# Reading an antibody interface with the Planococcaceae 15 domain protein

The target is the 15 domain protein from Planococcaceae, possibly a single domain of it: MKKMLLTDEQVTKLMMINNEVITTEKTEHYKMLAPIYFDTAVEYCNNPAITIDNALVFIAKAIQYYTNHAGLTSRSGGTVSYAYTTDLPTAVLLPLKPFKKLRW

The starting antibody Fv, numbered sequentially along each chain, is: VH: QVQLVQSGAEVKKPGASVKVSCKASGYTFTDYYINWMRQAPGQGLEWMGWIDPEDGETTYADKFQGRVTFTLDTSISTAYMELSRLRSDDTAVYYCARMLGLQEEKVEQKWGQGTLVTVSS VL: DVVMTQSPLSLPVTLGQPASISCRSSQSLVADYGYNLLHWYLQKPGQSPQLLIYLASNRAWGVPDRFSGSGSGTDFTLKISRVEAEDVGVYYCMQFFEDPPTFGQGTKLEIK

A model of the two together, with the target as the first chain:
Amino acid sequence: MKKMLLTDEQVTKLMMINNEVITTEKTEHYKMLAPIYFDTAVEYCNNPAITIDNALVFIAKAIQYYTNHAGLTSRSGGTVSYAYTTDLPTAVLLPLKPFKKLRW
Amino acid sequence: QVQLVQSGAEVKKPGASVKVSCKASGYTFTDYYINWMRQAPGQGLEWMGWIDPEDGETTYADKFQGRVTFTLDTSISTAYMELSRLRSDDTAVYYCARMLGLQEEKVEQKWGQGTLVTVSS
Amino acid sequence: DVVMTQSPLSLPVTLGQPASISCRSSQSLVADYGYNLLHWYLQKPGQSPQLLIYLASNRAWGVPDRFSGSGSGTDFTLKISRVEAEDVGVYYCMQFFEDPPTFGQGTKLEIK
């Protein structure tokens, strides 16, 4: 799968959804994680037609969930790449529900 | 086996309405969108819109907005398309189709057999 | 609306020979994930359309491997490696990148 970068406008929308104070550090964090969670959205929905804009709320909530739980994983001293790919709560996945059917 | 069986041919006068049924079997009716298409004699295919049987949400092509209505009877796994204020250029074969299920072992679409609607004075 | 233009519109072919059908769209059909949102259909005489190729290049269940799809962006091709009598009918491409979904004009394949 080819990695798809989000536009600066899309990254800003993600940060606004989460009420972030916009800083360079946070912007880079969102830029890194957003494509990963977009891939997650495609896999969860089994929907190759889903757009980044369709998934923005999910991506924002997934990044927020990851950030809120990074402290626990940081105390273990490891990279948390595994945690952000497989075990998101149902509440975080809920915004994707309308996109779980392919229209065509 | 997935099947979509449509109601029989109709002959209508201009100004009347027609209601075509599409009975689904062999799968969970609420899991897939139903699209409606039509094909005038000797012509290509034209999309009319879709309905989501899970919640009844509809989208109609602009050309048909205000004249077409999609409805459901989920208790008998049946979708309906009603087209009002018929004109002679509404003469066509009308199709319902169940959309793709990419998560399925057999990736396929199923189309109904078609319903000829003839509009003549 | 996205305009889908097929070429040729009429395609006489000798049995056992290859056939190729072109489909061009008025805009890119590439989704954000990288798939091309285009299907190919065959409508055999007297029948409803049947799905042949989904997402530009994937054969639907039950479709013989002599059918293949290729292309990306705005330029798409359906190929039949060896035409058989059962392949007669009208071939349509369809885009679903943008509402309304739209079909090409059709390519009528005939055995000459």
């Amino acid at each position: 799968m080819k990695k798809m970068l989000l536009t600066d406008e899309q990254v800003t929308k993600l940060m606004m959804i989460n009420n972030e104070v916009i800083t360079t550090e946070k912007t880079e964090h969102y830029k890194m994680l957003a494509p990963i969670y977009f891939d997650t959205a495609v896999e969860y929905c089994n929907n190759p037609a889903i757009t980044i804009d369709n998934a923005l709320v999910f991506i924002a909530k997934a990044i927020q969930y990851y950030t809120n739980h990074a402290g626990l994983t940081s105390r273990s001293g490891g990279t948390v790449s595994y945690a952000y790919t497989t075990d998101l709560p149902t509440a975080v996945l809920l915004p994707l529900k309308p996109f779980k059917k392919l229209r065509w | 086996q997935v099947q979509l069986v449509q109601s029989g041919a109709e002959v209508k006068k201009p100004g009347a309405s027609v209601k075509v049924s599409c009975k689904a079997s062999g799968y969970t009716f609420t899991d897939y969108y139903i699209n409606w298409m039509r094909q005038a004699p000797g012509q290509g295919l034209e999309w009319m819109g879709w309905i989501d049987p899970e919640d009844g949400e509809t989208t109609y092509a602009d050309k048909f907005q205000g004249r077409v209505t999609f409805t459901l009877d989920t208790s008998i796994s049946t979708a309906y398309m009603e087209l009002s204020r018929l004109r002679s250029d509404d003469t066509a074969v009308y199709y319902c189709a169940r959309m793709l299920g990419l998560q399925e072992e057999k990736v396929e679409q199923k189309w109904g057999q078609g319903t000829l609607v003839t509009v003549s004075s | 609306d996205v305009v889908m233009t097929q070429s040729p519109l009429s395609l006489p072919v000798t049995l056992g020979q290859p056939a190729s059908i072109s489909c061009r769209s008025s805009q890119s059909l590439v989704a954000d994930y990288g798939y091309n949102l285009l299907h190919w259909y065959l409508q055999k005489p007297g029948q409803s359309p049947q799905l042949l190729i989904y997402l530009a290049s994937n054969r639907a269940w039950g479709v013989p491997d002599r059918f293949s799809g290729s292309g990306s962006g705005t330029d798409f091709t359906l190929k039949i490696s060896r035409v058989e009598a059962e392949d007669v009918g009208v071939y349509y491409c369809m885009q679903f990148f943008e509402d309304p979904p739209t079909f090409g004009q059709g390519t009528k394949l005939e055995i000459k």

All structures and effects described here are model predictions, untested by experiment.

## CDR-H3 and the target's tail

The first mutant, heavy-chain M99A, is predicted to be beneficial. Methionine lies against target R103 and W104, and the much smaller alanine still reaches both. Next door, heavy-chain L100 gains a backbone-to-backbone hydrogen bond with target W104, while target P48 trades its contact with light-chain L55 for one with light-chain Y33. Removing bulk may let the target's tail settle closer to the loop. This mutant becomes the template, the design on which further edits are made.

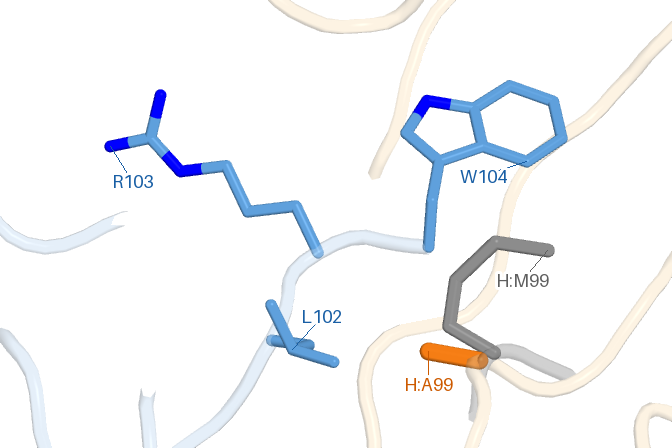
Heavy-chain M99A beside target L102, R103 and W104, with the old side chain in gray, the new one in orange and target residues in blue. The close-ups each come from a single predicted structure, whose polar contacts are dashed; only those that persist from model to model count as bonds in the text.

## CDR-L1 and the flanks of CDR-H3

Light-chain G34M is inferior by the score, so the template keeps its glycine. G34 has no stable contact with the target, and the methionine mutant cannot be placed with confidence, so contacts do not explain the result. Glycine allows backbone shapes that other residues resist, which might matter here.

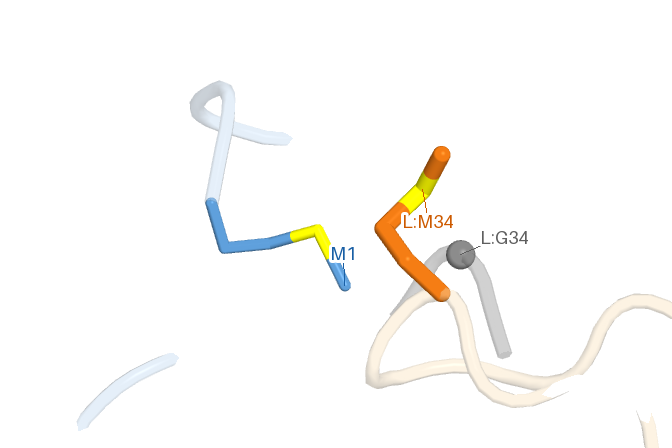
Light-chain G34M near target M1, with the mutant laid onto the template's pose.

With light-chain D32Y, predicted affinity decreases, and the edit is dropped. The aspartate nestles against target M4, F38, T51 and I52 and hydrogen-bonds to the I52 backbone. No reliable arrangement emerges for the mutant, but a large ring plausibly cannot fit this site while preserving that bond.

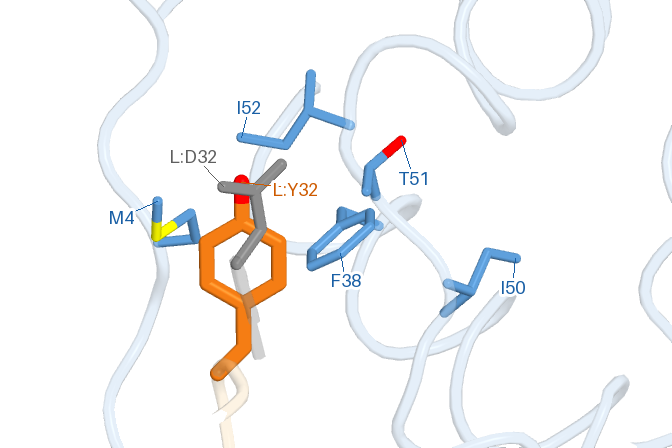
Light-chain D32Y among target M4, F38, I50, T51 and I52.

The predicted effect of heavy-chain Q109K is negative, and glutamine stays. Q109 hydrogen-bonds to the backbone of target W104, whereas lysine only grazes that residue. Light-chain H39 also loses its bond to the W104 backbone, and target P48 shifts from light-chain Y33 back to L55. The neutral amide seems to support a polar network around the tail that the longer, charged lysine disturbs.

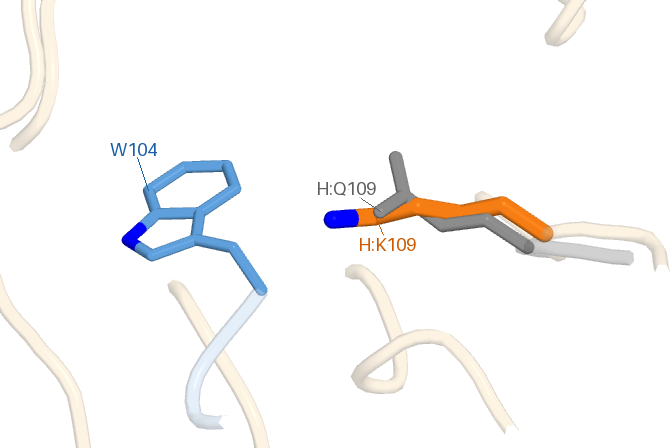
Heavy-chain Q109K at target W104, with the template laid onto the mutant's pose.

Light-chain D32S is predicted to be deleterious and is set aside. Its binding geometry is too uncertain to interpret. Serine can form hydrogen bonds, but it may be too short to reach the target I52 backbone while also touching M4, F38 and T51 as aspartate does.

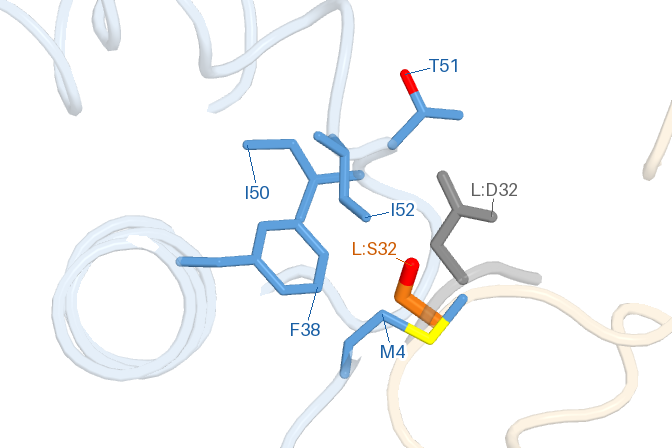
Light-chain D32S laid onto the template's pose, with target M4, F38, I50, T51 and I52.

Predicted affinity decreases with heavy-chain L102Q, leaving the template unchanged. The antibody's leucine rests against target P48 and target L102, both nonpolar. The mutant yields no trustworthy complex, so we can only infer that a polar amide, which is costly to withdraw from water, suits this patch poorly.

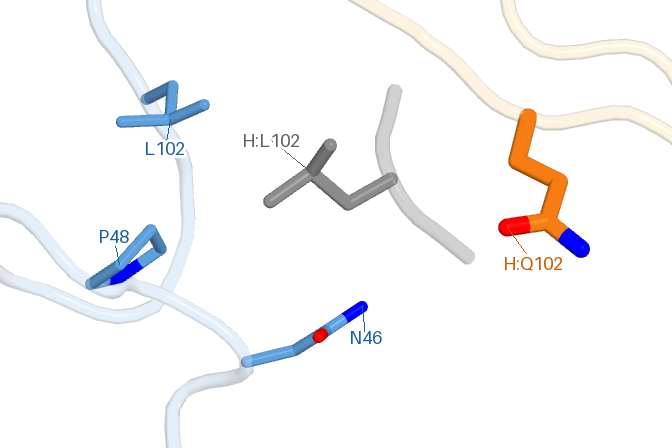
Heavy-chain L102Q laid onto the template's pose, with target N46, P48 and L102.

## CDR-H2 and target R103

Heavy-chain W50Q is superior by the score. Tryptophan simply leans on target R103. Glutamine preserves that contact and adds hydrogen bonds to both the arginine's side chain and its backbone, which probably accounts for the gain. A flexible amide can offer more than a large ring when polar partners lie within reach. The template now carries heavy-chain M99A+W50Q.

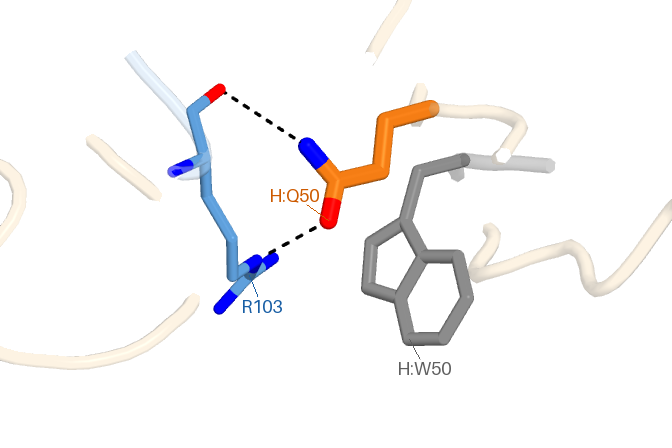
Heavy-chain W50Q beside target R103.

## CDR-L1 and the target from F38 to I52

Light-chain L37V is predicted to be strongly deleterious, so leucine is retained. L37 touches target A49, and the valine mutant has no dependable placement. Valine is also hydrophobic, but it is shorter and branches closer to the backbone, so it may fall short of A49 or alter the loop. An edit that looks conservative need not have a small effect.

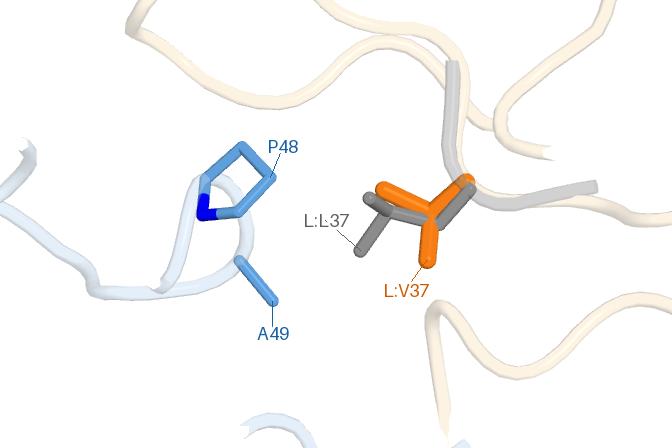
Light-chain L37V laid onto the template's pose, with target P48 and A49.

With light-chain Y33S, predicted affinity increases greatly. Tyrosine spreads across target M1, F38, D39, V42 and P48. Serine touches only V42 and P48, but it adds a hydrogen bond to the P48 backbone. A hydroxyl held close to the loop may allow a snugger fit than the ring does, even though it covers less surface. The edit joins heavy-chain M99A+W50Q in the template.

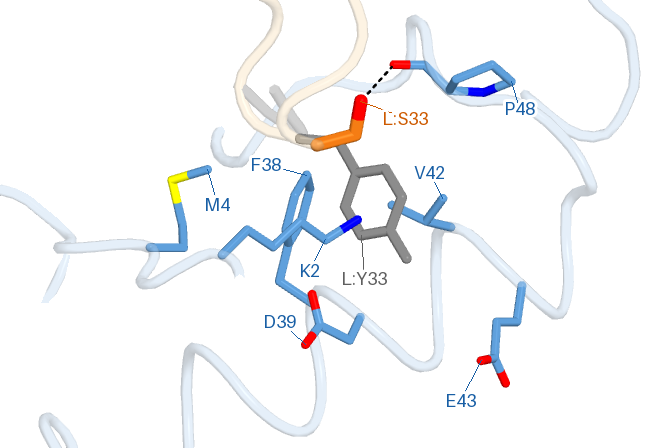
Light-chain Y33S with target K2, M4, F38, D39, V42, E43 and P48.

Light-chain D32G has a strongly negative predicted effect and is not kept. Glycine merely brushes target M4 and F38, giving up the contacts with T51 and I52 and the bond to the I52 backbone. Shrinking this residue removes an apparent anchor without supplying a replacement, and it may also loosen the loop.

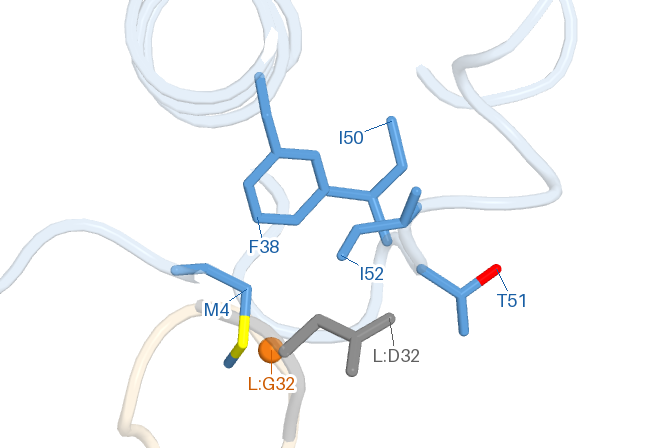
Light-chain D32G with target M4, F38, I50, T51 and I52.

## CDR-H1 and target K101

Heavy-chain D31Y is predicted to be neutral, and the template stands. Aspartate and tyrosine each make only glancing contact with target K101, so there seems to be little interaction to lose or gain.

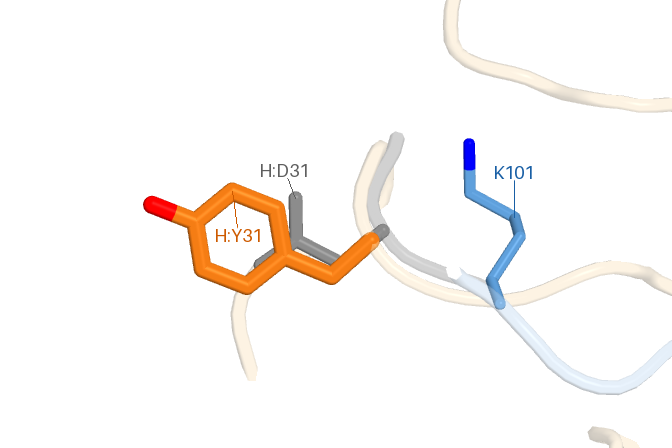
Heavy-chain D31Y near target K101.

Heavy-chain D31Q leaves predicted affinity about the same and is not adopted. Glutamine likewise only skims target K101. That lysine already forms salt bridges with heavy-chain D52 and E54, which may be why the charge at position 31 appears dispensable.

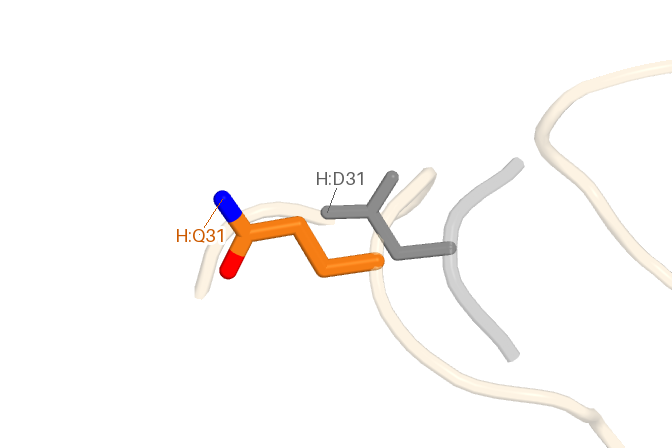
Heavy-chain D31Q, with no target residue close enough to be drawn.

## Across the light-chain loops

Light-chain D32N is inferior by the score, so aspartate remains. Asparagine keeps the contacts with target M4, F38 and I52, and even the I52 backbone bond, but loses touch with T51. Taken with the tyrosine, serine and glycine mutants, this suggests that the site favors both aspartate's shape and its charge. A carboxylate generally accepts a hydrogen bond more strongly than an amide does.

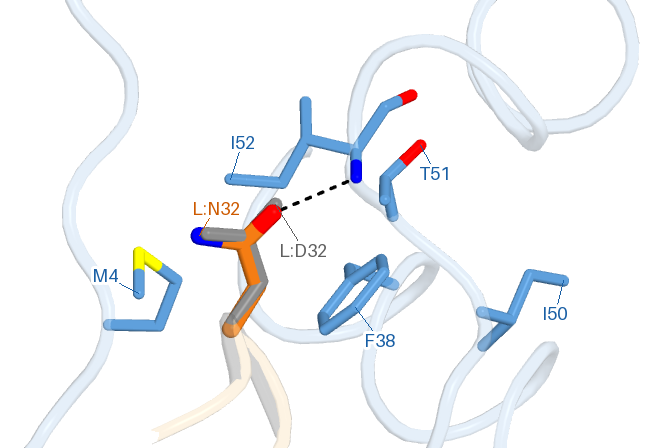
Light-chain D32N among target M4, F38, I50, T51 and I52.

The predicted effect of light-chain L55F is negligible, and the template keeps leucine. Both side chains meet target P48. Phenylalanine also reaches target L102, and heavy-chain L102 picks up a contact with target N46. The contacts alone do not explain why this extra packing brings no benefit.

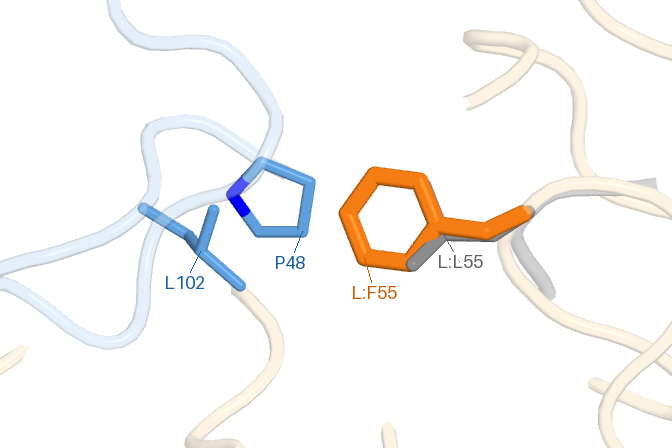
Light-chain L55F beside target P48 and L102.

Light-chain D99T is predicted to be neutral and is not carried forward. Aspartate forms a salt bridge with target R103, while threonine has no persistent target contact. Heavy-chain Y33 gains a hydrogen bond to R103, however, which may offset the loss.

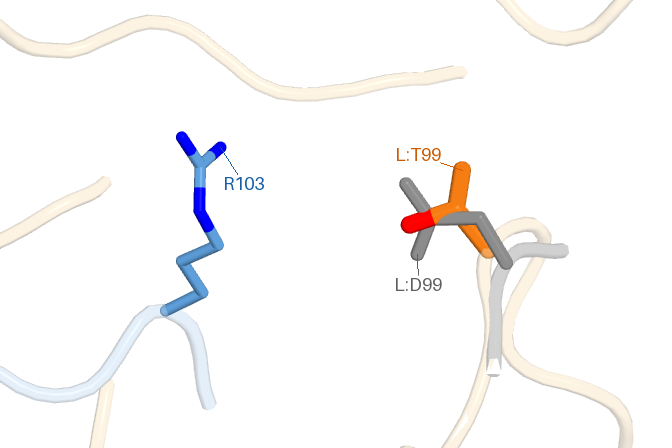
Light-chain D99T near target R103.

## The whole interface

The best design overall combines heavy-chain M99A+W50Q with light-chain Y33S. It is far superior to the starting antibody by the score, and its interface is predicted with moderate confidence.

Its sequence is: VH: QVQLVQSGAEVKKPGASVKVSCKASGYTFTDYYINWMRQAPGQGLEWMGQIDPEDGETTYADKFQGRVTFTLDTSISTAYMELSRLRSDDTAVYYCARALGLQEEKVEQKWGQGTLVTVSS VL: DVVMTQSPLSLPVTLGQPASISCRSSQSLVADSGYNLLHWYLQKPGQSPQLLIYLASNRAWGVPDRFSGSGSGTDFTLKISRVEAEDVGVYYCMQFFEDPPTFGQGTKLEIK

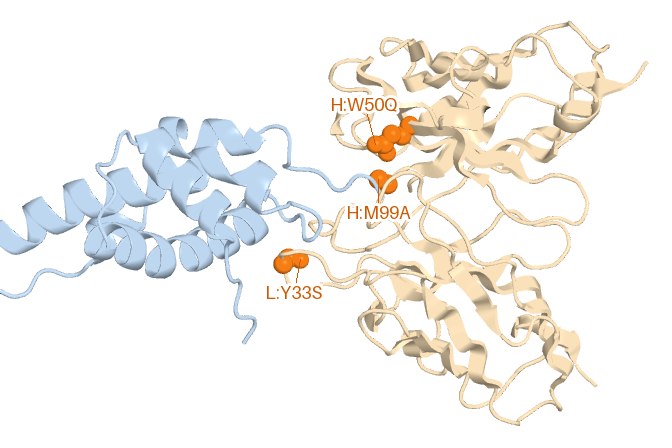
The final complex, with the target in pale blue, the antibody in pale orange and the side chains that differ from the start as orange spheres.

The predictions favor a binder that encloses the target's tail. Target W104 sits among nonpolar side chains: heavy-chain M37, W47, A99 and L100, and light-chain M94, F96 and P101. Of these, only position 99 is varied, and there a small residue is preferred to methionine. Polar groups complete the site, with heavy-chain Q109 and light-chain H39 bonding to the W104 backbone, heavy-chain N35 and Q50 bonding to target R103, and acidic heavy-chain D52 and E54 pairing with target K101.

Along the target from F38 to I52, the predictions favor short polar side chains that reach the backbone, namely aspartate at light-chain 32 and serine at light-chain 33. They also favor leucines at light-chain 37 and heavy-chain 102, against target A49 and P48 respectively, and glycine at light-chain 34. Heavy-chain 31 and light-chain 55 and 99 tolerate the edits tried without benefiting from them.

The changes to avoid, according to these predictions, are replacing light-chain D32, shortening light-chain L37, adding bulk at light-chain 34, making heavy-chain 102 polar and putting lysine at heavy-chain 109. Overall, this target appears to reward well-placed hydrogen bonds to its backbone more than added side-chain bulk.